How can an antibody grip a surface where acidic and basic side chains crowd together beside aromatic rings and exposed backbone? That is the problem posed by this site on a bacterial YhcH/YjgK/YiaL family protein. All structures and binding outcomes here are computed predictions, and none comes from an assay.

Target (possibly one domain of the protein): MIIDTLANMELYKDFNEKIYKGLTFLKETDVATLPVGRYDIDGDAVFALVQEYETKPLDECRWEAHYKYTDIQYVVQGAEQMGYTNIAGTTKTEDRPADDVYFLVAVGDLLQVKEGFFAVFTPEDAHMPGIAIEEPKPIKKVVIKVAL

Starting antibody Fv: VH: EVQLQQSGPELVQPGASVKISCKTSGYTFTSDDIHWVKQSHGKSLEWIGGINPFYNFASYKQSFKDKATLTVDKSSSTAYMELNSLTSEDSAVYYCATGDLDYWGQGTLVTVSA VL: DILLTQSPAILSVSPGERVSFSCRASQSVEDNLHWFQQRINGSPRLLIEYASKLASGIPSRFSGSGSGTDFTLTINSVESEDIADYYCQQNYDEPFTFGSGTKLEIK

Computed backbone of the complex, before any changes:
Amino acid sequence: MIIDTLANMELYKDFNEKIYKGLTFLKETDVATLPVGRYDIDGDAVFALVQEYETKPLDECRWEAHYKYTDIQYVVQGAEQMGYTNIAGTTKTEDRPADDVYFLVAVGDLLQVKEGFFAVFTPEDAHMPGIAIEEPKPIKKVVIKVAL
Amino acid sequence: EVQLQQSGPELVQPGASVKISCKTSGYTFTSDDIHWVKQSHGKSLEWIGGINPFYNFASYKQSFKDKATLTVDKSSSTAYMELNSLTSEDSAVYYCATGDLDYWGQGTLVTVSA
Amino acid sequence: DILLTQSPAILSVSPGERVSFSCRASQSVEDNLHWFQQRINGSPRLLIEYASKLASGIPSRFSGSGSGTDFTLTINSVESEDIADYYCQQNYDEPFTFGSGTKLEIK
């Protein structure tokens, strides 16, 4: 798991080529103006999902993990908390393989991710996105899906 | 108790559109998907598509991409399916269901007059 | 698309008999295969999820088994209220698909 500001993206240039390609898209594209939807960066190997939603109380959020993709979750406007723990010691409760997602019972830490920051979650990282800091508020987020 | 209440039966002319509602209660609307399923008389069930109310993202079976439009109204905890350009082949019972298909609406009969 | 083939189309049994419903997938769906009951004029009702997990509120006479491509729903001792159509469904890959169904009749 990584949390950093997009301004530090050059630290990751040699870390993973596809992750850096995703960060480059976030840097070079005015994502604040993109409509909600999917945007291909490198076909199914790297693509973006532009999302807009209201954050919700912790007790309405769900722990999830992915099989095939690493997430780069970048906050464009607003802020949310994201839960994090390693998948070791978690228990799968629902499986939705068509969406590359499964849901978990897990205990972990809450991390605040604000505008201009990104978090990287690999298939080893259970995460709980969309958590309101206090009350529910609008957020714009881009999720870059990076194939293993 | 989780409940999905659908709008009543529709009798419509060919070429028209219809919008079916699915009002949910007994759970947090944004914490699960809503799926839509077609059942023609005497036939099996056919998945139309699903919508995530939290991310407002819909996916469709290819044959329904130009036929159906899925939407949500979070303020009323209601999902909608609009069917356009109706033909007699669209006459069916249409169901909404939660993301695990564990709770279903009562069904909405759509009859397209010949 | 993943084809689900149910057999037989009709089962006719006496009360108290054990009955089994077959569902075969055209490719592996792992355990992402679910069973539904639909009584006349009713909505589908989830019986078994993930091949073998009994859904909430479903009587223990219902059970499911299998994985990959071959799945079985079993009613250990059929009751008159079990007269219905039975469907298998997969959510392993889009589009999600249902089998053609097996009608259970009671003699």
């Amino acid at each position: 798991m990584i949390i950093d500001t997009l301004a530090n993206m050059e630290l990751y240039k040699d870390f993973n080529e596809k992750i850096y390609k995703g960060l480059t898209f976030l840097k070079e594209t005015d994502v604040a103006t993109l409509p909600v939807g999917r945007y291909d960066i490198d076909g199914d190997a790297v693509f973006a999902l532009v999302q807009e939603y209201e954050t919700k109380p912790l007790d309405e959020c769900r722990w999830e993990a992915h099989y095939k993709y690493t997430d780069i979750q970048y906050v464009v406007q607003g802020a949310e908390q994201m839960g994090y723990t390693n998948i070791a010691g978690t228990t799968k409760t629902e499986d939705r393989p068509a969406d590359d997602v499964y849901f978990l019972v897990a205990v972990g830490d809450l991390l605040q991710v604000k505008e201009g920051f990104f978090a990287v979650f690999t298939p080893e990282d259970a995460h709980m996105p969309g958590i309101a800091i206090e009350e529910p508020k609008p957020i714009k987020k881009v999720v870059i899906k990076v194939a293993l | 108790e989780v409940q999905l209440q659908q709008s009543g039966p529709e009798l419509v002319q060919p070429g028209a559109s219809v919008k079916i509602s699915c009002k949910t209660s007994g759970y947090t609307f944004t914490s699960d998907d809503i799926h839509w399923v077609k059942q023609s008389h005497g036939k099996s069930l056919e998945w139309i598509g699903g919508i995530n109310p939290f991310y407002n993202f819909a996916s469709y079976k290819q044959s329904f991409k130009d036929k159906a439009t899925l939407t949500v109204d979070k303020s009323s905890s209601t999902a909608y399916m609009e069917l356009n350009s109706l033909t007699s082949e669209d006459s069916a019972v249409y169901y909404c269901a939660t993301g695990d298909l564990d709770y279903w609406g009562q069904g909405t009969l759509v009859t397209v007059s010949a | 698309d993943i084809l689900l083939t149910q057999s037989p189309a009709i089962l006719s049994v006496s009360p108290g008999e054990r009955v089994s419903f077959s569902c075969r997938a055209s490719q592996s769906v792992e355990d992402n295969l679910h069973w539904f009951q639909q009584r006349i004029n009713g909505s589908p009702r989830l019986l078994i999820e993930y091949a073998s997990k009994l859904a909430s509120g479903i009587p223990s006479r219902f059970s499911g088994s299998g994985s990959g491509t071959d799945f079985t729903l079993t009613i250990n001792s059929v009751e008159s209220e079990d007269i219905a159509d039975y469907y298998c469904q997969q959510n392993y890959d889009e589009p999600f698909t249902f089998g053609s169904g097996t009608k259970l009749e009671i003699k």

HC and LC denote the binder's heavy and light chains, each numbered sequentially. Every round changes the template, the best design so far.

## Round 1

Problem: In the model, does HC F54R with HC N56G tighten or loosen the complex?

Solution: It loosens it greatly, leaving no reliable pose. In the template, HC Phe54 rests against target Tyr53 and Lys56, while HC Asn56 makes no steady contact. Arginine would bring positive charge near that lysine and glycine could make the loop floppier, but their effects cannot be separated. Both are dropped.

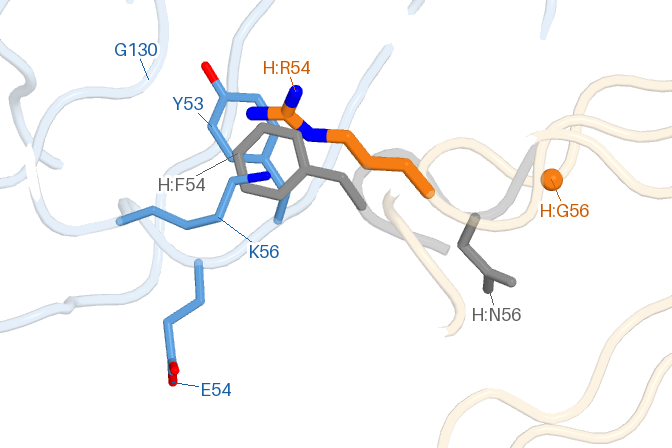
HC F54R and N56G near target Tyr53, Glu54, Lys56 and Gly130, with old side chains gray, new ones orange and target residues blue. These views use one predicted model apiece and draw its polar contacts as dashes; the text counts only contacts that most of the models share.

## Round 2

Problem: A colleague expects LC N91R with LC F96L to bind more poorly than the template. Does the prediction agree?

Solution: Yes, so the template stays. LC position 91 only grazes the target with either side chain. LC Phe96 packs against target Ala98, which the smaller leucine hardly reaches, and LC Asn32 loses its hydrogen bond to target Asp95. Either change could be responsible.

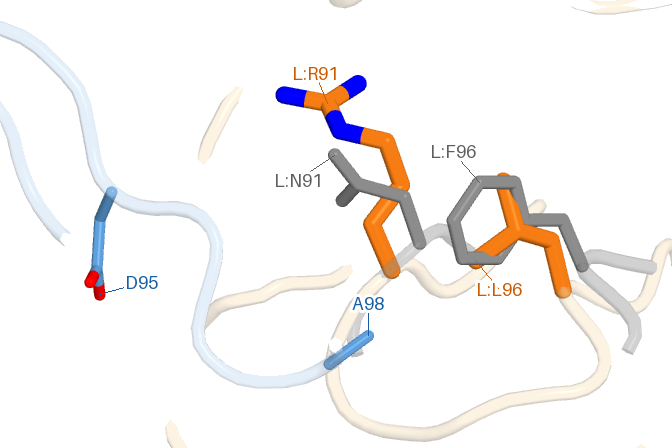
LC N91R and F96L near target Asp95 and Ala98.

## Round 3

Problem: Is HC F54Y predicted to mature affinity?

Solution: No, it erodes predicted affinity and is discarded. The ring still meets target Tyr53 and Lys56, but the backbone hydrogen bond from HC Thr30 to target Lys56 disappears. Accommodating the added hydroxyl may disturb the neighbouring loop.

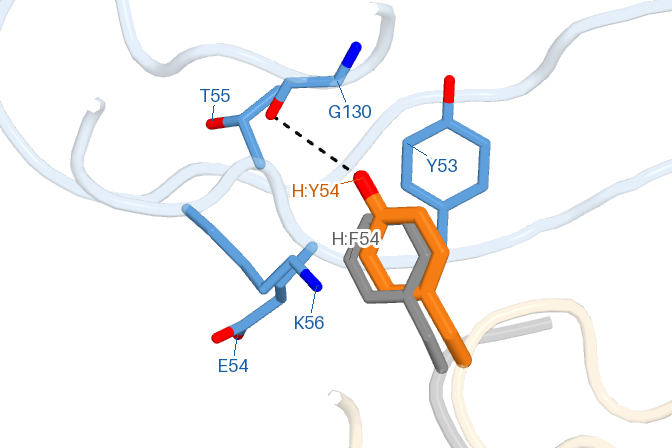
HC F54Y beside target Tyr53, Glu54, Thr55, Lys56 and Gly130.

## Round 4

Problem: Is computed binding gained or reduced with HC G99D and LC Y50H?

Solution: It is sharply reduced, with no dependable pose, and neither change is kept. HC Gly99 lies at the edge of target Arg96, possibly leaving little room for a side chain. LC Tyr50 packs against target Asp95 and hydrogen-bonds to its backbone, a reach that the shorter histidine may lack.

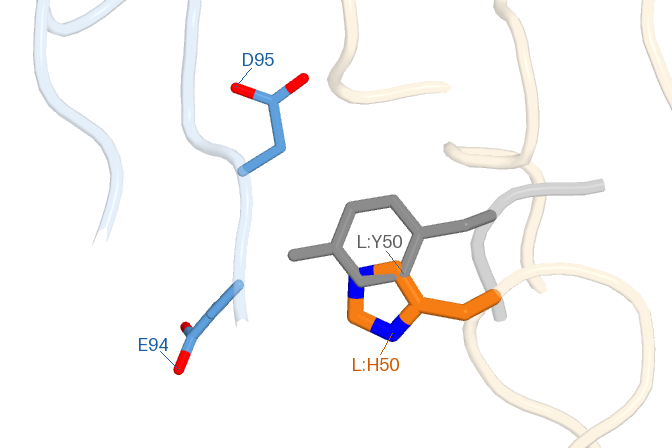
LC Y50H near target Glu94 and Asp95.

## Round 5

Problem: Does LC Y92A tighten or loosen the modelled complex?

Solution: It loosens it, and the template stands. Alanine preserves the backbone-to-backbone hydrogen bond with target Ala98 but gives up the tyrosine's packing on target Pro97. Aromatic rings fit well against proline, so that contact probably matters in this template.

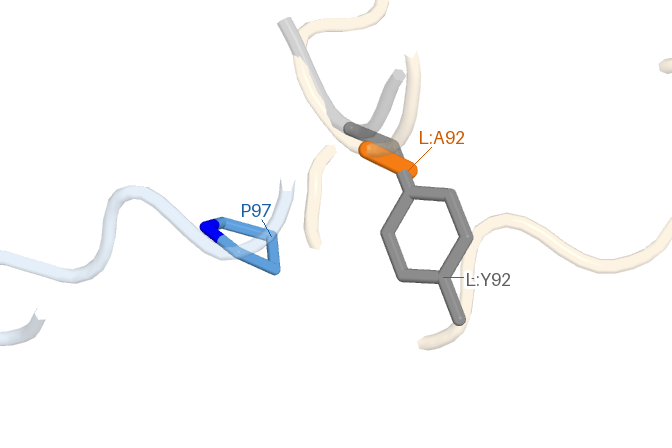
LC Y92A beside target Pro97.

## Round 6

Problem: Is a colleague correct to expect weaker binding from LC Y50V with LC E94D?

Solution: Yes, predicted binding is far weaker and the pose uncertain, so both are dropped. Valine cannot supply LC Tyr50's side-chain hydrogen bond to the target Asp95 backbone. Aspartate at LC 94 retains the negative charge that glutamate holds near target Asp99. Rounds 4 and 6 suggest that LC Tyr50 matters, though neither isolates it.

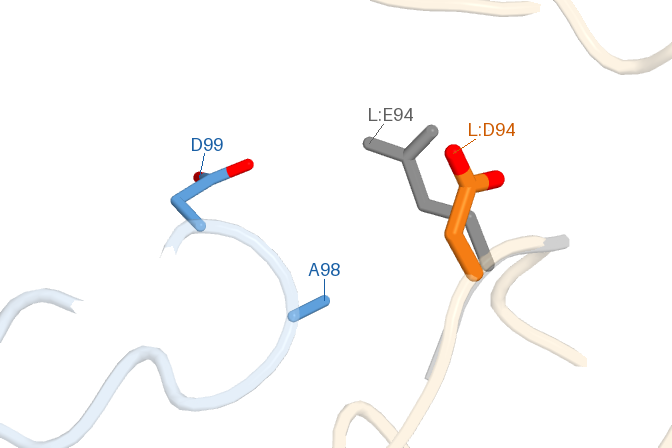
LC E94D near target Ala98 and Asp99, with the variant laid onto the template's pose.

## Round 7

Problem: Would the model count LC Y92W as affinity-maturing?

Solution: No, predicted affinity stays about flat, and tyrosine remains. Tryptophan keeps both the packing on target Pro97 and the backbone bond to target Ala98, while HC Asp32 comes near the like-charged target Glu94. The larger ring apparently adds little.

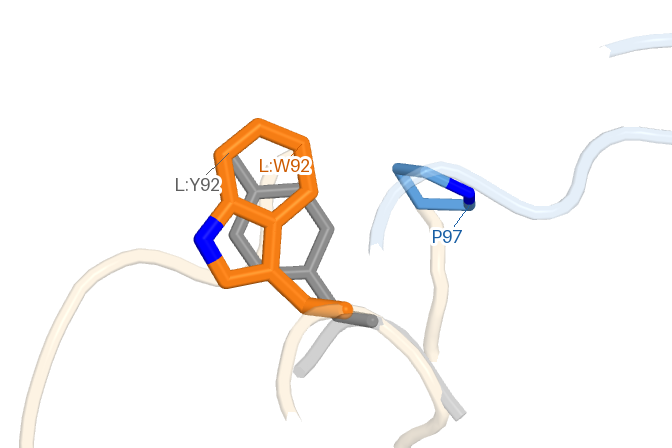
LC Y92W beside target Pro97.

## Round 8

Problem: With LC E94K, is predicted binding gained or reduced?

Solution: It is gained, and this variant becomes the template. The glutamate sits close to target Asp99, negative against negative. Lysine forms a salt bridge there and also packs on target Ala98. Turning repulsion into attraction is the likely explanation.

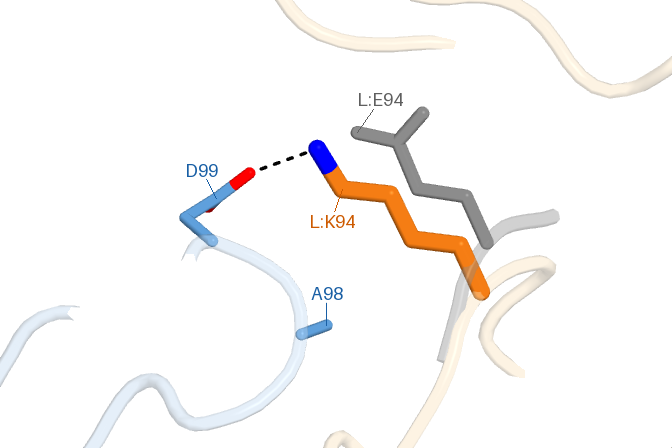
LC E94K beside target Ala98 and Asp99.

## Round 9

Problem: In the model, do HC D100L and LC N32Y together tighten or loosen the complex?

Solution: They tighten it, and both carry forward. HC Asp100 lies near the like-charged target Glu94, whereas neutral leucine packs against target Glu94 and Arg96. LC Tyr32 keeps the asparagine's hydrogen bond to target Asp95 and contact with Pro97, and adds packing on Asp95. LC Asp31 no longer sits close to target Asp95, and LC Tyr92 stops packing on target Pro97. Less repulsion and better packing plausibly help, but neither change can claim the credit alone.

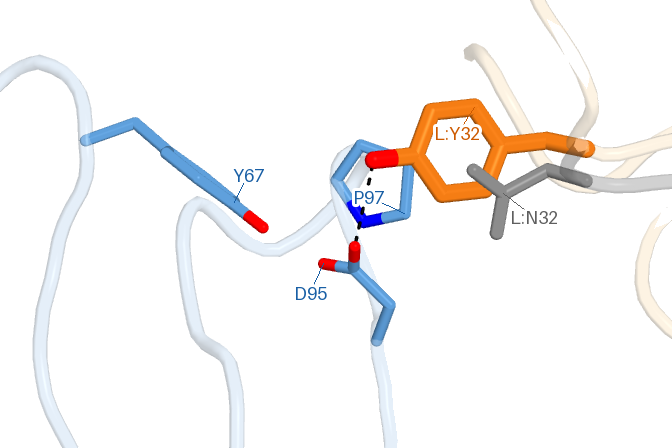
LC N32Y near target Tyr67, Asp95 and Pro97.

## Round 10

Problem: A colleague suspects that HC F54P with HC L100T binds more poorly. Does the model concur?

Solution: Yes, predicted binding falls steeply, and both are rejected. HC Phe54 covers target Tyr53, Lys56 and Gly130, while proline only brushes Glu52 and Tyr53. Threonine at HC 100 packs on target Glu94 but no longer on Arg96. HC Ser31 also loses its hydrogen bond to the target Glu60 backbone. Both smaller residues seem to leave surface uncovered.

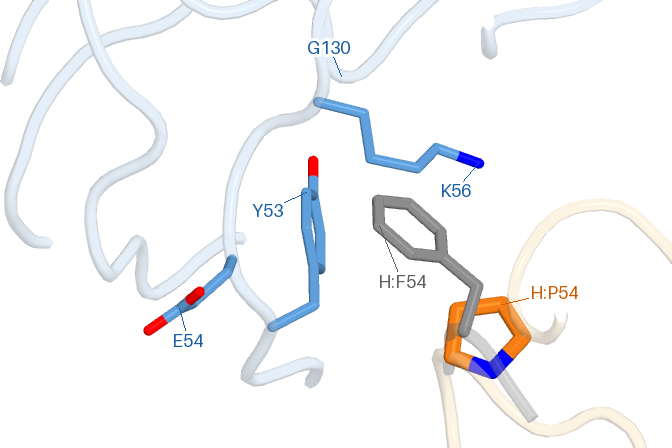
HC F54P near target Tyr53, Glu54, Lys56 and Gly130.

## Round 11

Problem: On the current template, is HC F54Y predicted to mature affinity?

Solution: No, computed affinity again declines, so phenylalanine stays. Tyrosine packs on target Tyr53, Glu54 and Lys56 and hydrogen-bonds to the Glu54 backbone, but leaves Gly130. Meanwhile HC Thr28, Thr30 and Ser31 lose contacts with target Lys56 and Glu60. The new bond apparently fails to repay that disruption.

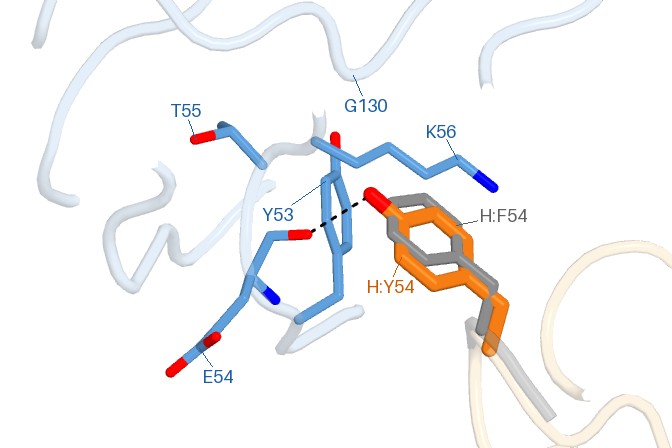
HC F54Y beside target Tyr53, Glu54, Thr55, Lys56 and Gly130.

## Round 12

Problem: Is modelled binding gained or reduced with HC F57E and LC Y92K?

Solution: It is gained, and both join the template. HC Phe57 has no steady partner, whereas glutamate hydrogen-bonds to target Gln51. LC Tyr92 by now only skims target Pro97 and Ala98, so its ring may be dispensable, and lysine restores the backbone bond to Ala98. Either change, or both, may account for the gain.

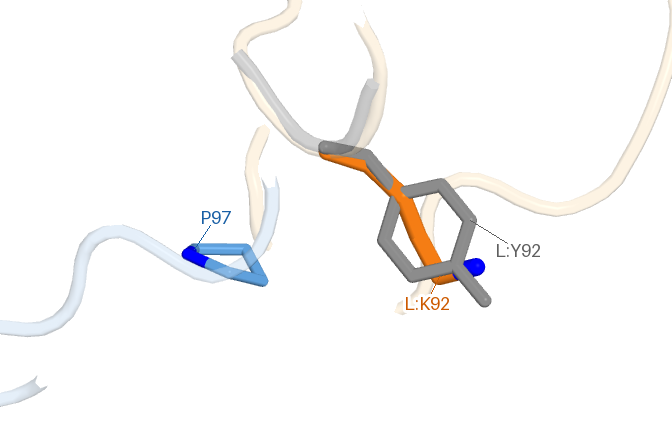
LC Y92K beside target Pro97.

## Round 13

Problem: Does LC K92R tighten or loosen the computed complex?

Solution: Neither appreciably, so lysine remains. Arginine keeps the backbone bond to target Ala98 and adds packing on Pro97, but approaches the positive target Lys68. These effects may cancel.

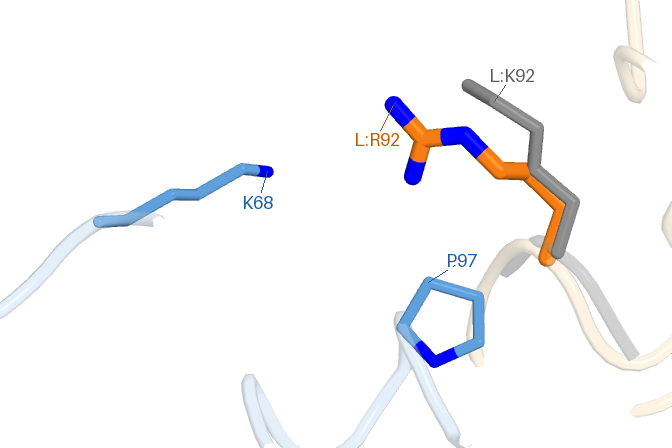
LC K92R near target Lys68 and Pro97.

## Round 14

Problem: Should we believe a colleague who expects HC S31M with LC D93T to weaken binding?

Solution: No, predicted binding is comparable, and the template is unchanged. Methionine trades serine's hydrogen bond to the target Glu60 backbone for packing on Glu60 and Arg62, keeping its own backbone bond to Arg62. The exchange looks even. LC position 93 scarcely reaches target Ala98 either way.

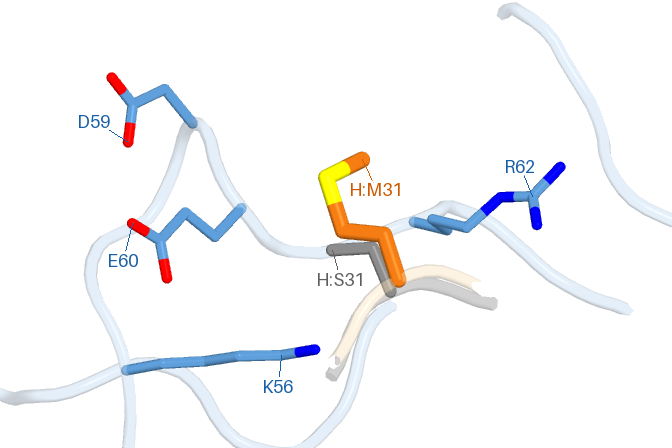
HC S31M near target Lys56, Asp59, Glu60 and Arg62.

## Round 15

Problem: Would HC F54I with LC Y32I be expected to mature affinity?

Solution: No, predicted affinity erodes, and neither is kept. The pose shifts, with HC Ile54 packing on target Gln51 instead of the patch around Tyr53. LC Ile32 still touches target Asp95 and Pro97 but lacks tyrosine's hydrogen bond. New contacts link HC Tyr55, Glu57 and Lys74 to target Leu49, Arg38 and Glu52, respectively. They seem not to compensate, as HC Thr28 and Thr30 also release target Glu60 and Lys56.

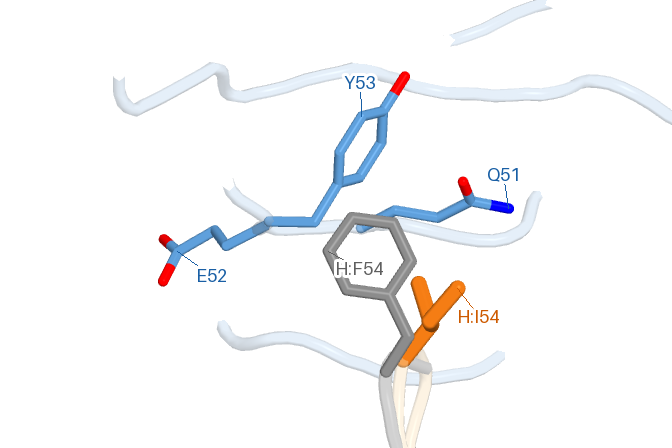
HC F54I near target Gln51, Glu52 and Tyr53, with the template laid onto the new pose.

## The resulting design

The best design comes from round 12 and carries HC F57E and D100L with LC N32Y, Y92K and E94K. It is predicted to bind far better than the start, with a confidently modelled interface.

Final Fv: VH: EVQLQQSGPELVQPGASVKISCKTSGYTFTSDDIHWVKQSHGKSLEWIGGINPFYNEASYKQSFKDKATLTVDKSSSTAYMELNSLTSEDSAVYYCATGLLDYWGQGTLVTVSA VL: DILLTQSPAILSVSPGERVSFSCRASQSVEDYLHWFQQRINGSPRLLIEYASKLASGIPSRFSGSGSGTDFTLTINSVESEDIADYYCQQNKDKPFTFGSGTKLEIK

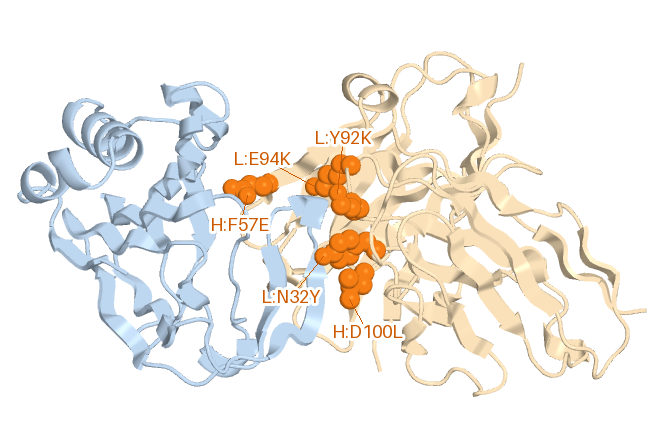
The whole final complex, with the target pale blue, the binder pale orange and side chains that differ from the start as orange spheres.

## What this target wants

Along the target stretch from Glu94 to Asp99, the predictions favor matching each residue's chemistry. HC Asp32 and Asp33 pair with target Arg96, LC Lys94 pairs with target Asp99, and neutral HC Leu100 packs against target Glu94 and Arg96. LC Tyr32 and Tyr50 offer rings and hydrogen bonds to target Asp95. LC Phe96 and the backbone of LC 92 hold target Ala98, and the side chain at LC 92 appears less constrained once LC Tyr32 covers target Pro97.

Around target Tyr53, the predictions favor phenylalanine at HC 54, flanked by HC Tyr55 and by HC Glu57 bonding to target Gln51. HC Thr28, Thr30 and Ser31 engage the target from Lys56 to Arg62.

The models argue against an acid at LC 94 and against disturbing those HC contacts. Every variant replacing HC Phe54 or LC Tyr50 is predicted to bind less well, though only HC F54Y is tested alone.